# Mutating a nanobody against holo-[acyl-carrier-protein] synthase

A phenylalanine in a loop, flanked by a leucine and a glutamate, was the most distinctive residue of this site on holo-[acyl-carrier-protein] synthase. The nearby helices carried a tryptophan and other hydrophobic residues, mixed with arginine and lysine.

Target: MTKRIRKLVKRWGDKFLRRVFTPNERKELKTSLYPYESLAGKFAAKEAFLKALGKGLFEIPFLEIEVLREEKGKPFISLYGKAKQMVQEINIKNIHLSISHDGGIAVAFVILEVSDEACYPRRNERT

Starting nanobody: QVQLVESGGGLVQPGRSLRLSCAASGYNFDDRDLAWYRQAPGKQRELVASILFPGITYYADSVKGRFTISRDNGKNTVYLQMNSLKPEDTAVYYCNVDANSYWGQGTQVTVSS

Predicted starting complex, target first:
Amino acid sequence: MTKRIRKLVKRWGDKFLRRVFTPNERKELKTSLYPYESLAGKFAAKEAFLKALGKGLFEIPFLEIEVLREEKGKPFISLYGKAKQMVQEINIKNIHLSISHDGGIAVAFVILEVSDEACYPRRNERT
Amino acid sequence: QVQLVESGGGLVQPGRSLRLSCAASGYNFDDRDLAWYRQAPGKQRELVASILFPGITYYADSVKGRFTISRDNGKNTVYLQMNSLKPEDTAVYYCNVDANSYWGQGTQVTVSS
Repeated sequence: MTKRIRKLVKRWGDKFLRRVFTPNERKELKTSLYPYESLAGKFAAKEAFLKALGKGLFEIPFLEIEVLREEKGKPFISLYGKAKQMVQEINIKNIHLSISHDGGIAVAFVILEVSDEACYPRRNERT
Repeated sequence: QVQLVESGGGLVQPGRSLRLSCAASGYNFDDRDLAWYRQAPGKQRELVASILFPGITYYADSVKGRFTISRDNGKNTVYLQMNSLKPEDTAVYYCNVDANSYWGQGTQVTVSS
């Protein structure tokens, strides 16, 4: 993941960063000792979120899925636009995120906690 | 005026391969998100594979490991290589750019013994 992110930044520069990462994500990067690993972790988190929703990487823009860290270092996801609407429609109570880095590999794990009233996937259209 | 033209479909036996192509006229694919969808009779159109601007690919679980999406920006073309075809892959296949609402006529893929 980190090697791939380095190649993308080298090839596309700011175009890649601005297309995929929000201003706040890029600002958080400025204080990182390992900027490419930080980017790889954020990217992996976005992919994991989309997979947890069962959505393709084409239908929801990456800029609507924001991955930041609290002061204590805990990662979290903020949602906007279509991503926010989707979570609200299926009554997601909480989003749990974990990011691990080891040896140039970034792994993200996302759990979507659904409200008890919406435990069953039910009124969702199969479009 | 943008025009998307899908090609490469046909009738094939199970286990065979096809390569679909989608070309655009009057439009540049370079930094765009590209995708292949398919629609079987009586079903909704579904996302099969996508290749996003930075080269990130996605595949539906039903085709993962068998299908490969690729792009050639020099030819302004997106491809779908379909290996180990199954009867369940029978559908009209469409390409799409940046998730817009415009659709061409598509290309028919029929997998039958």

All structures and binding outcomes here came from a structure prediction model, not from measurement. Each candidate was made from, and compared with, the best design so far, called the parent. Mutations always refer to the binder, and numbering is sequential along each chain rather than by an antibody scheme.

## S50G

Predicted affinity fell with S50G in CDR2, and the starting design remained the parent. Neither molecule could be placed reliably on the target, so there were no contacts to explain the difference.

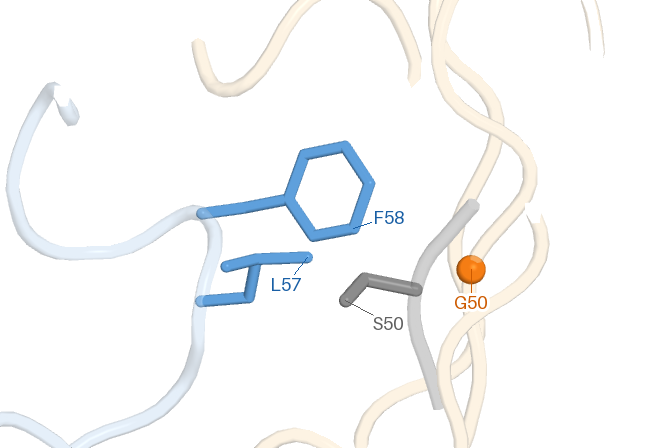
S50G near target L57 and F58, with the old side chain in gray, the new in orange and target residues in blue. Dashes in these pictures mark polar contacts in a single prediction; the description keeps to bonds found in a majority of the models.

## D30R and Y58D

The pairing of D30R in CDR1 and Y58D in CDR2 was computed to be favorable, and both were kept. A defined complex emerged, in which binder D58 formed a salt bridge with target K51, lay against target L57 and hydrogen-bonded to its backbone. Binder R30 found no consistent partner. The contacts pointed toward position 58, but neither mutation was tested alone.

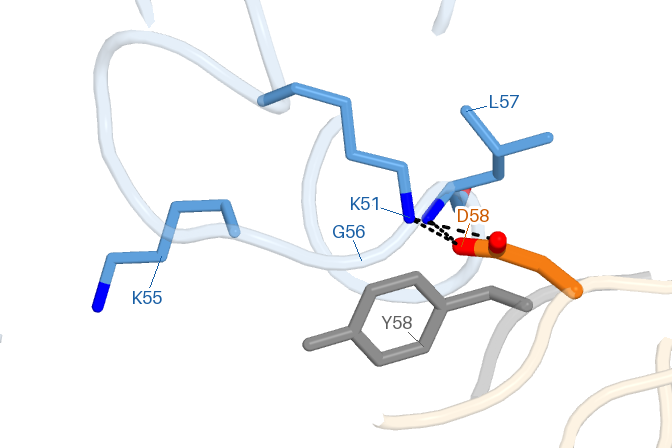
Y58D beside target K51, K55, G56 and L57.

## D58F and D98L

With D58F and the CDR3 mutation D98L, predicted affinity fell sharply. The parent's D58 had paired with target K51, while its D98 only grazed target F58. The candidate had no dependable binding mode. Phenylalanine could not preserve the salt bridge or the hydrogen bond, although the damage could also have come from position 98.

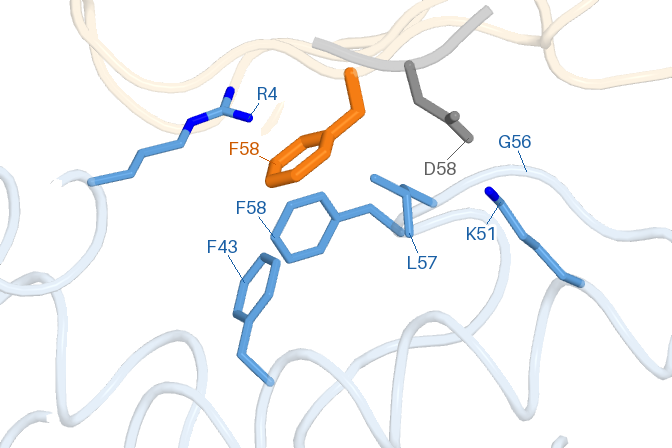
Binder D58F among target R4, F43, K51, G56, L57 and F58.

## D31Y

The predicted effect of D31Y in CDR1 was strongly negative. Binder D31 had made a salt bridge with target K15 and a backbone hydrogen bond to target R19, and with tyrosine the nanobody's placement became uncertain. This parent may have depended on that charge pair.

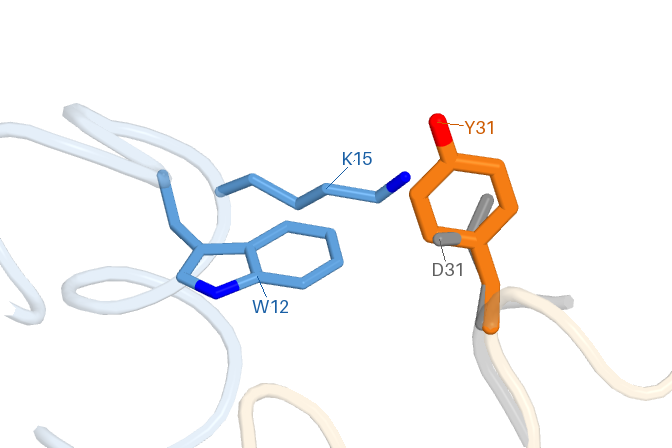
D31Y laid onto the parent's pose, near target W12 and K15.

## D33T

D33T, also in CDR1, lowered predicted affinity. The aspartate had formed a salt bridge with target R19 while resting against target F58, linking helix and loop. Neutral threonine could not supply the charge, which plausibly explained why no convincing complex appeared.

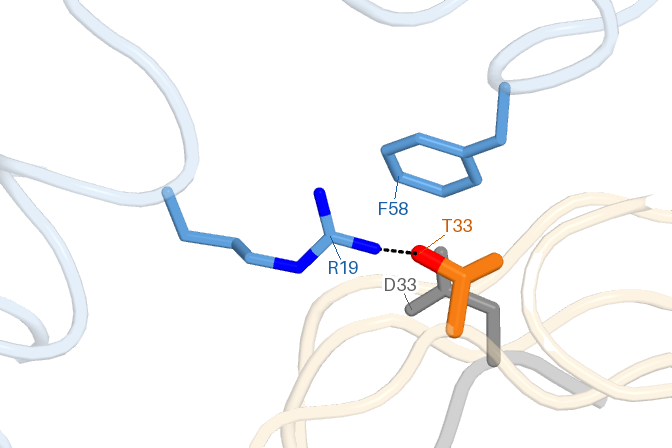
D33T with target R19 and F58.

## P54F

Predicted affinity rose sharply with P54F in CDR2, and this candidate became the parent. Proline had touched target W12 and F16, with a backbone hydrogen bond to W12. Phenylalanine gave up that bond but extended the packing to target L8 and V20, probably burying more of the hydrophobic helical surface.

Elsewhere, binder framework residue Y37 gained a hydrogen bond to target E59, while binder L52 and I56 lost contact with target F58 and L8, respectively.

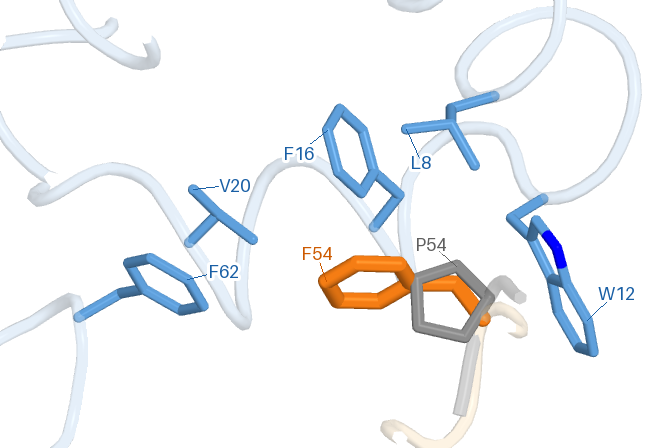
P54F among target L8, W12, F16, V20 and F62.

## D31Y with F54 in place

Tried again on the new parent, D31Y was computed to be favorable and was carried forward. The salt bridge to target K15 gave way to tyrosine packing against target W12 and K15, and the backbone hydrogen bond to target R19 survived.

Only P54F distinguished this candidate from the earlier attempt. Presumably, once F54 anchored the nanobody, it could afford to trade a charge pair for aromatic contact.

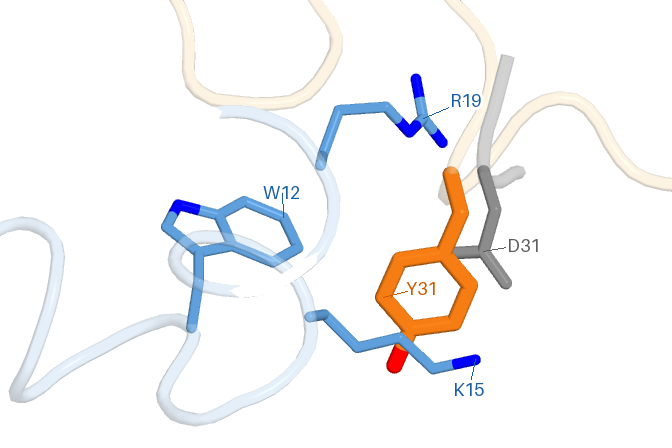
D31Y beside target W12, K15 and R19.

## D33M and F54I

Together, D33M and F54I had a strongly negative predicted effect. Methionine removed the charge facing target R19, and isoleucine replaced a ring that by then contacted target L8, W12, F16, V20 and F43. Either loss could have accounted for the poorly defined complex.

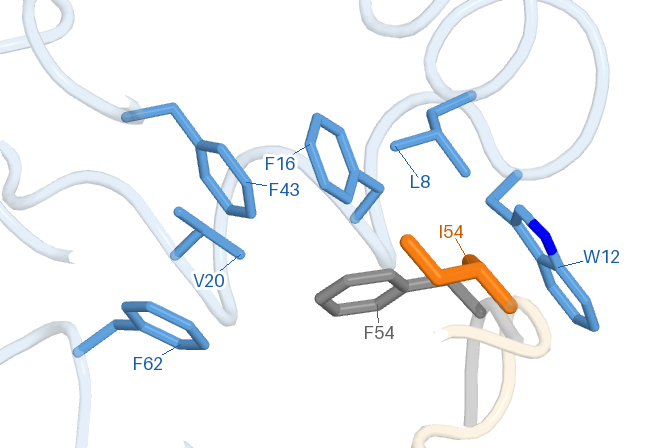
F54I overlaid on the parent's pose, among target L8, W12, F16, V20, F43 and F62.

## L34R and S50T

The candidate carrying L34R and S50T was computed to be highly unfavorable. In the parent, S50 had packed against target F58, which L34 in CDR1 only brushed. No reliable arrangement remained afterward. A branched threonine might have crowded the ring, or arginine might have disturbed CDR1, but the pair could not distinguish these possibilities.

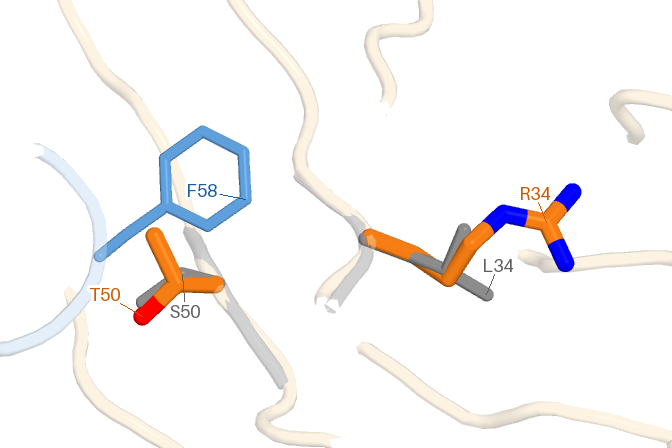
S50T and L34R laid onto the parent's pose, near target F58.

## A99F

A99F in CDR3 brought a steep fall in predicted affinity. Alanine had sat directly against target F58, and the candidate could not be docked with confidence. The likely reading was that a space suited to a methyl group had no room for a ring.

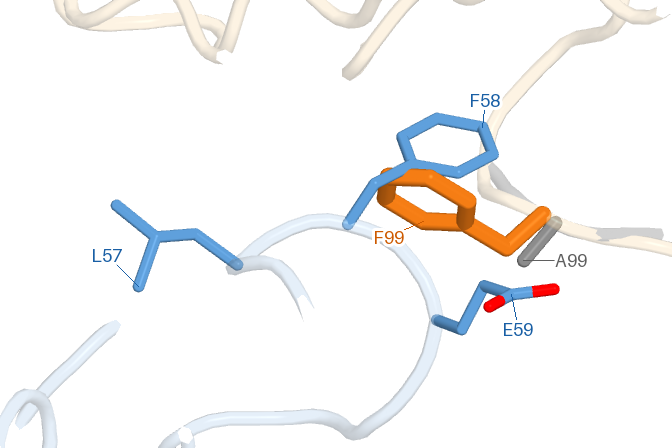
A99F superimposed on the parent's pose, beside target L57, F58 and E59.

## S50N and F53L

Predicted affinity also fell a long way with S50N and F53L. Binder S50 had adjoined target F58, and binder F53 had lain against target W12, K15 and R19. The candidate's orientation was unresolved, perhaps through added bulk at 50, lost aromatic surface at 53, or both.

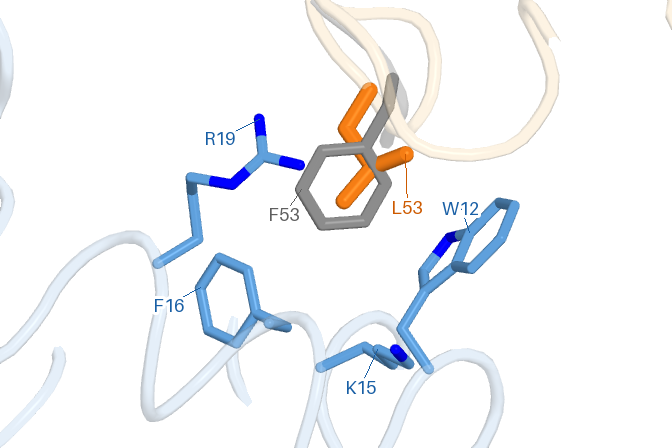
F53L laid onto the parent's pose, with target W12, K15, F16 and R19.

## D33G and D58M

The predicted effect of D33G with D58M was strongly negative. Binder D58 now only skimmed target G56 and L57, whereas binder D33 still engaged target R19 and F58. Glycine was therefore the likelier reason that no clear complex formed, although it was not isolated.

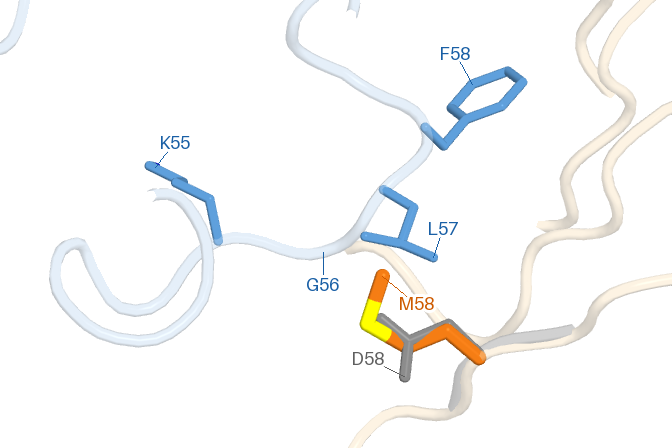
D58M overlaid on the parent's pose, near target K55, G56, L57 and F58.

## D33V

On its own, D33V was computed to be highly unfavorable. Valine offered hydrophobic surface for target F58 but no charge for target R19, and the nanobody lost its defined position. Every candidate lacking D33 had fared worse, suggesting that the salt bridge mattered.

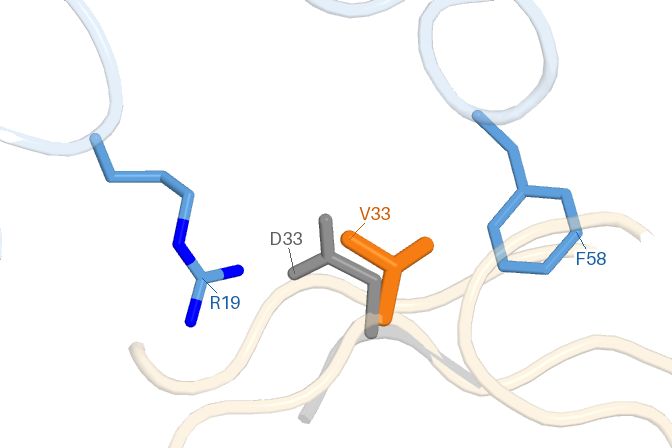
D33V laid onto the parent's pose, beside target R19 and F58.

## L34F and D58W

Predicted affinity rose with L34F and D58W, and both entered the parent. Binder F34, like the leucine before it, hardly reached target F58. Tryptophan packed against target G56 and L57, where aspartate had made only glancing contact; a flat ring can lie close to the backbone at a glycine.

Binder R30 also gained contact with target W12, and binder S50 a hydrogen bond to the backbone of target L57, while binder L47 parted from target E59. The tryptophan looked the more probable contributor, but the gain belonged to the pair.

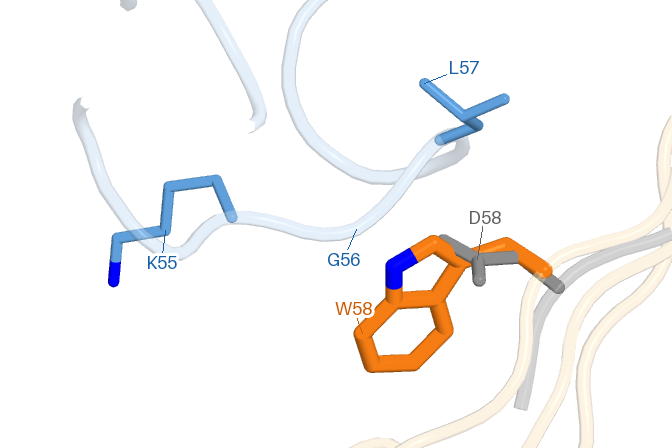
D58W with target K55, G56 and L57.

## N96V

N96V in CDR3 had a negative predicted effect. Valine touched target F58 just as asparagine had, so the local contact did not explain it. Farther away, binder Y37 lost its hydrogen bond and packing with target E59, and binder A99 left target F58. These losses apparently outweighed new contacts from binder L47 to target G56 and E59.

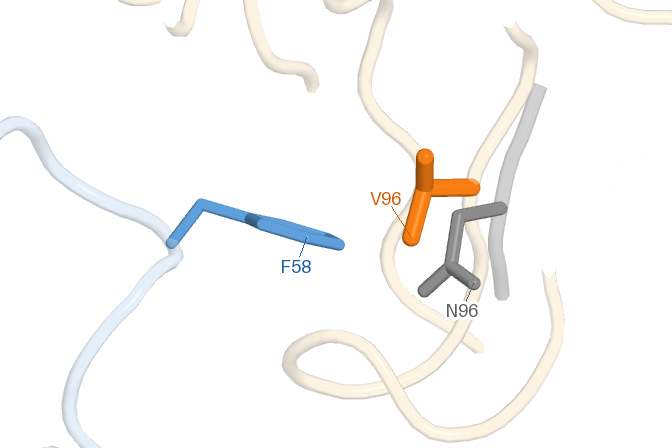
N96V beside target F58.

## F53V and W58L

Combining F53V with W58L was computed to be unfavorable. The nanobody adopted a different pose: its residue 58 left target G56 and L57 for W12, K15, F16 and R19, largely the surface that binder F53 had covered. Binder V53 merely grazed target R4 and E47. One or both rings had probably helped to set the parent's orientation.

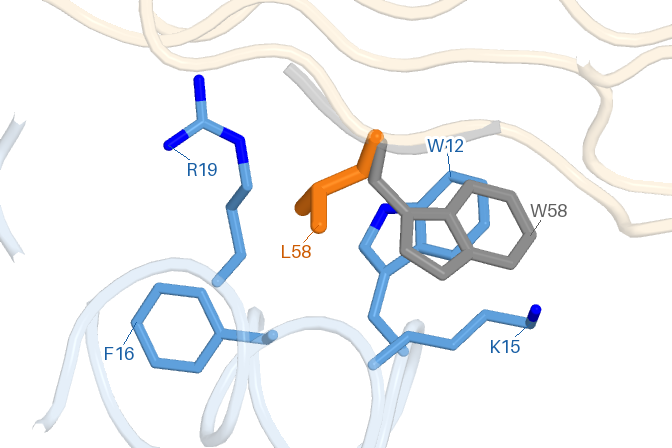
W58L with the parent laid onto the new pose, near target W12, K15, F16 and R19.

## F53I

With F53I alone, predicted affinity fell sharply. Phenylalanine had covered target W12, K15 and R19, whereas isoleucine gave no trustworthy placement. Taken with the leucine and valine candidates, this suggested that hydrophobicity was not enough, and that a flat aromatic face better suited the tryptophan and the long cationic side chains.

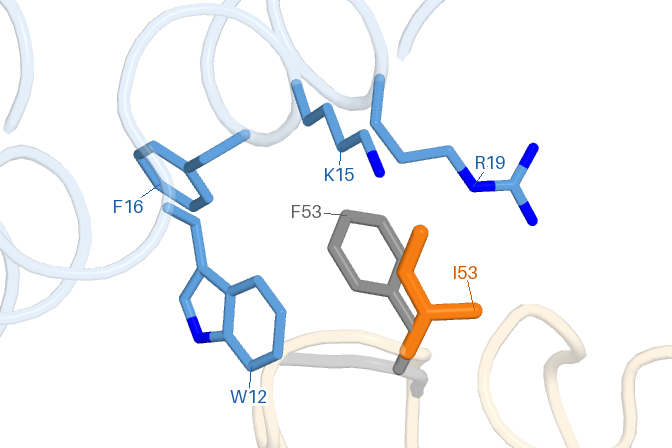
F53I overlaid on the parent's pose, among target W12, K15, F16 and R19.

## The resulting design

The best design was the candidate that introduced L34F and D58W. Relative to the start it carried D30R, D31Y, L34F, P54F and Y58W, with far higher predicted affinity and a confidently modelled interface.

Final nanobody: QVQLVESGGGLVQPGRSLRLSCAASGYNFRYRDFAWYRQAPGKQRELVASILFFGITWYADSVKGRFTISRDNGKNTVYLQMNSLKPEDTAVYYCNVDANSYWGQGTQVTVSS

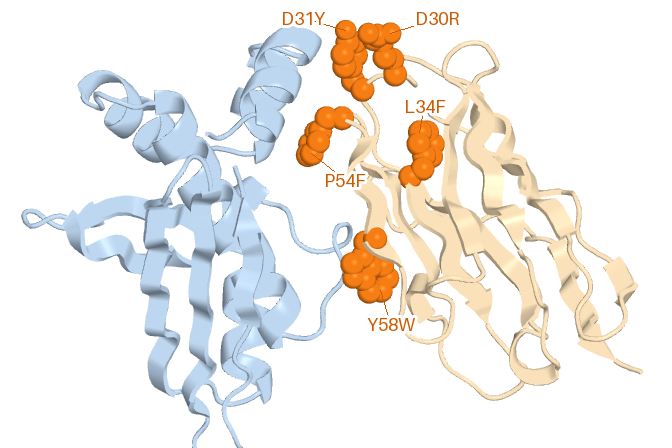
The whole final complex, with the target in pale blue, the binder in pale orange and side chains that differ from the start as orange spheres.

## What this target wanted from a binder

On the target's helices, the predictions favored aromatic binder residues: F54 against L8, W12, F16 and V20, and F53 against W12, K15 and R19. Binder Y31 extended this cluster, but helped only once F54 was present. Beside these rings, the predictions favored keeping aspartate at 33 to pair with target R19.

Target F58 was best received by mostly compact binder residues, D33, A35, S50, N96 and A99, together with framework Y37 and L47. Hydrogen bonds from binder Y37 to target E59 and from binder S50 to the backbone of target L57 flanked the ring. Tryptophan at binder 58, favored together with F34, covered target G56 and L57. Binder R30 was less certain, since it touched target W12 but lay near the like charge of target R11.

The predictions argued against removing the charge at 33, replacing the rings at 53 or 54 with aliphatic side chains, placing valine at 96 or a bulky ring at 99, and altering S50, although some of that evidence came from paired mutations. Overall, they favored a binder that laid its own rings on the helices and left room for the target's ring in the loop.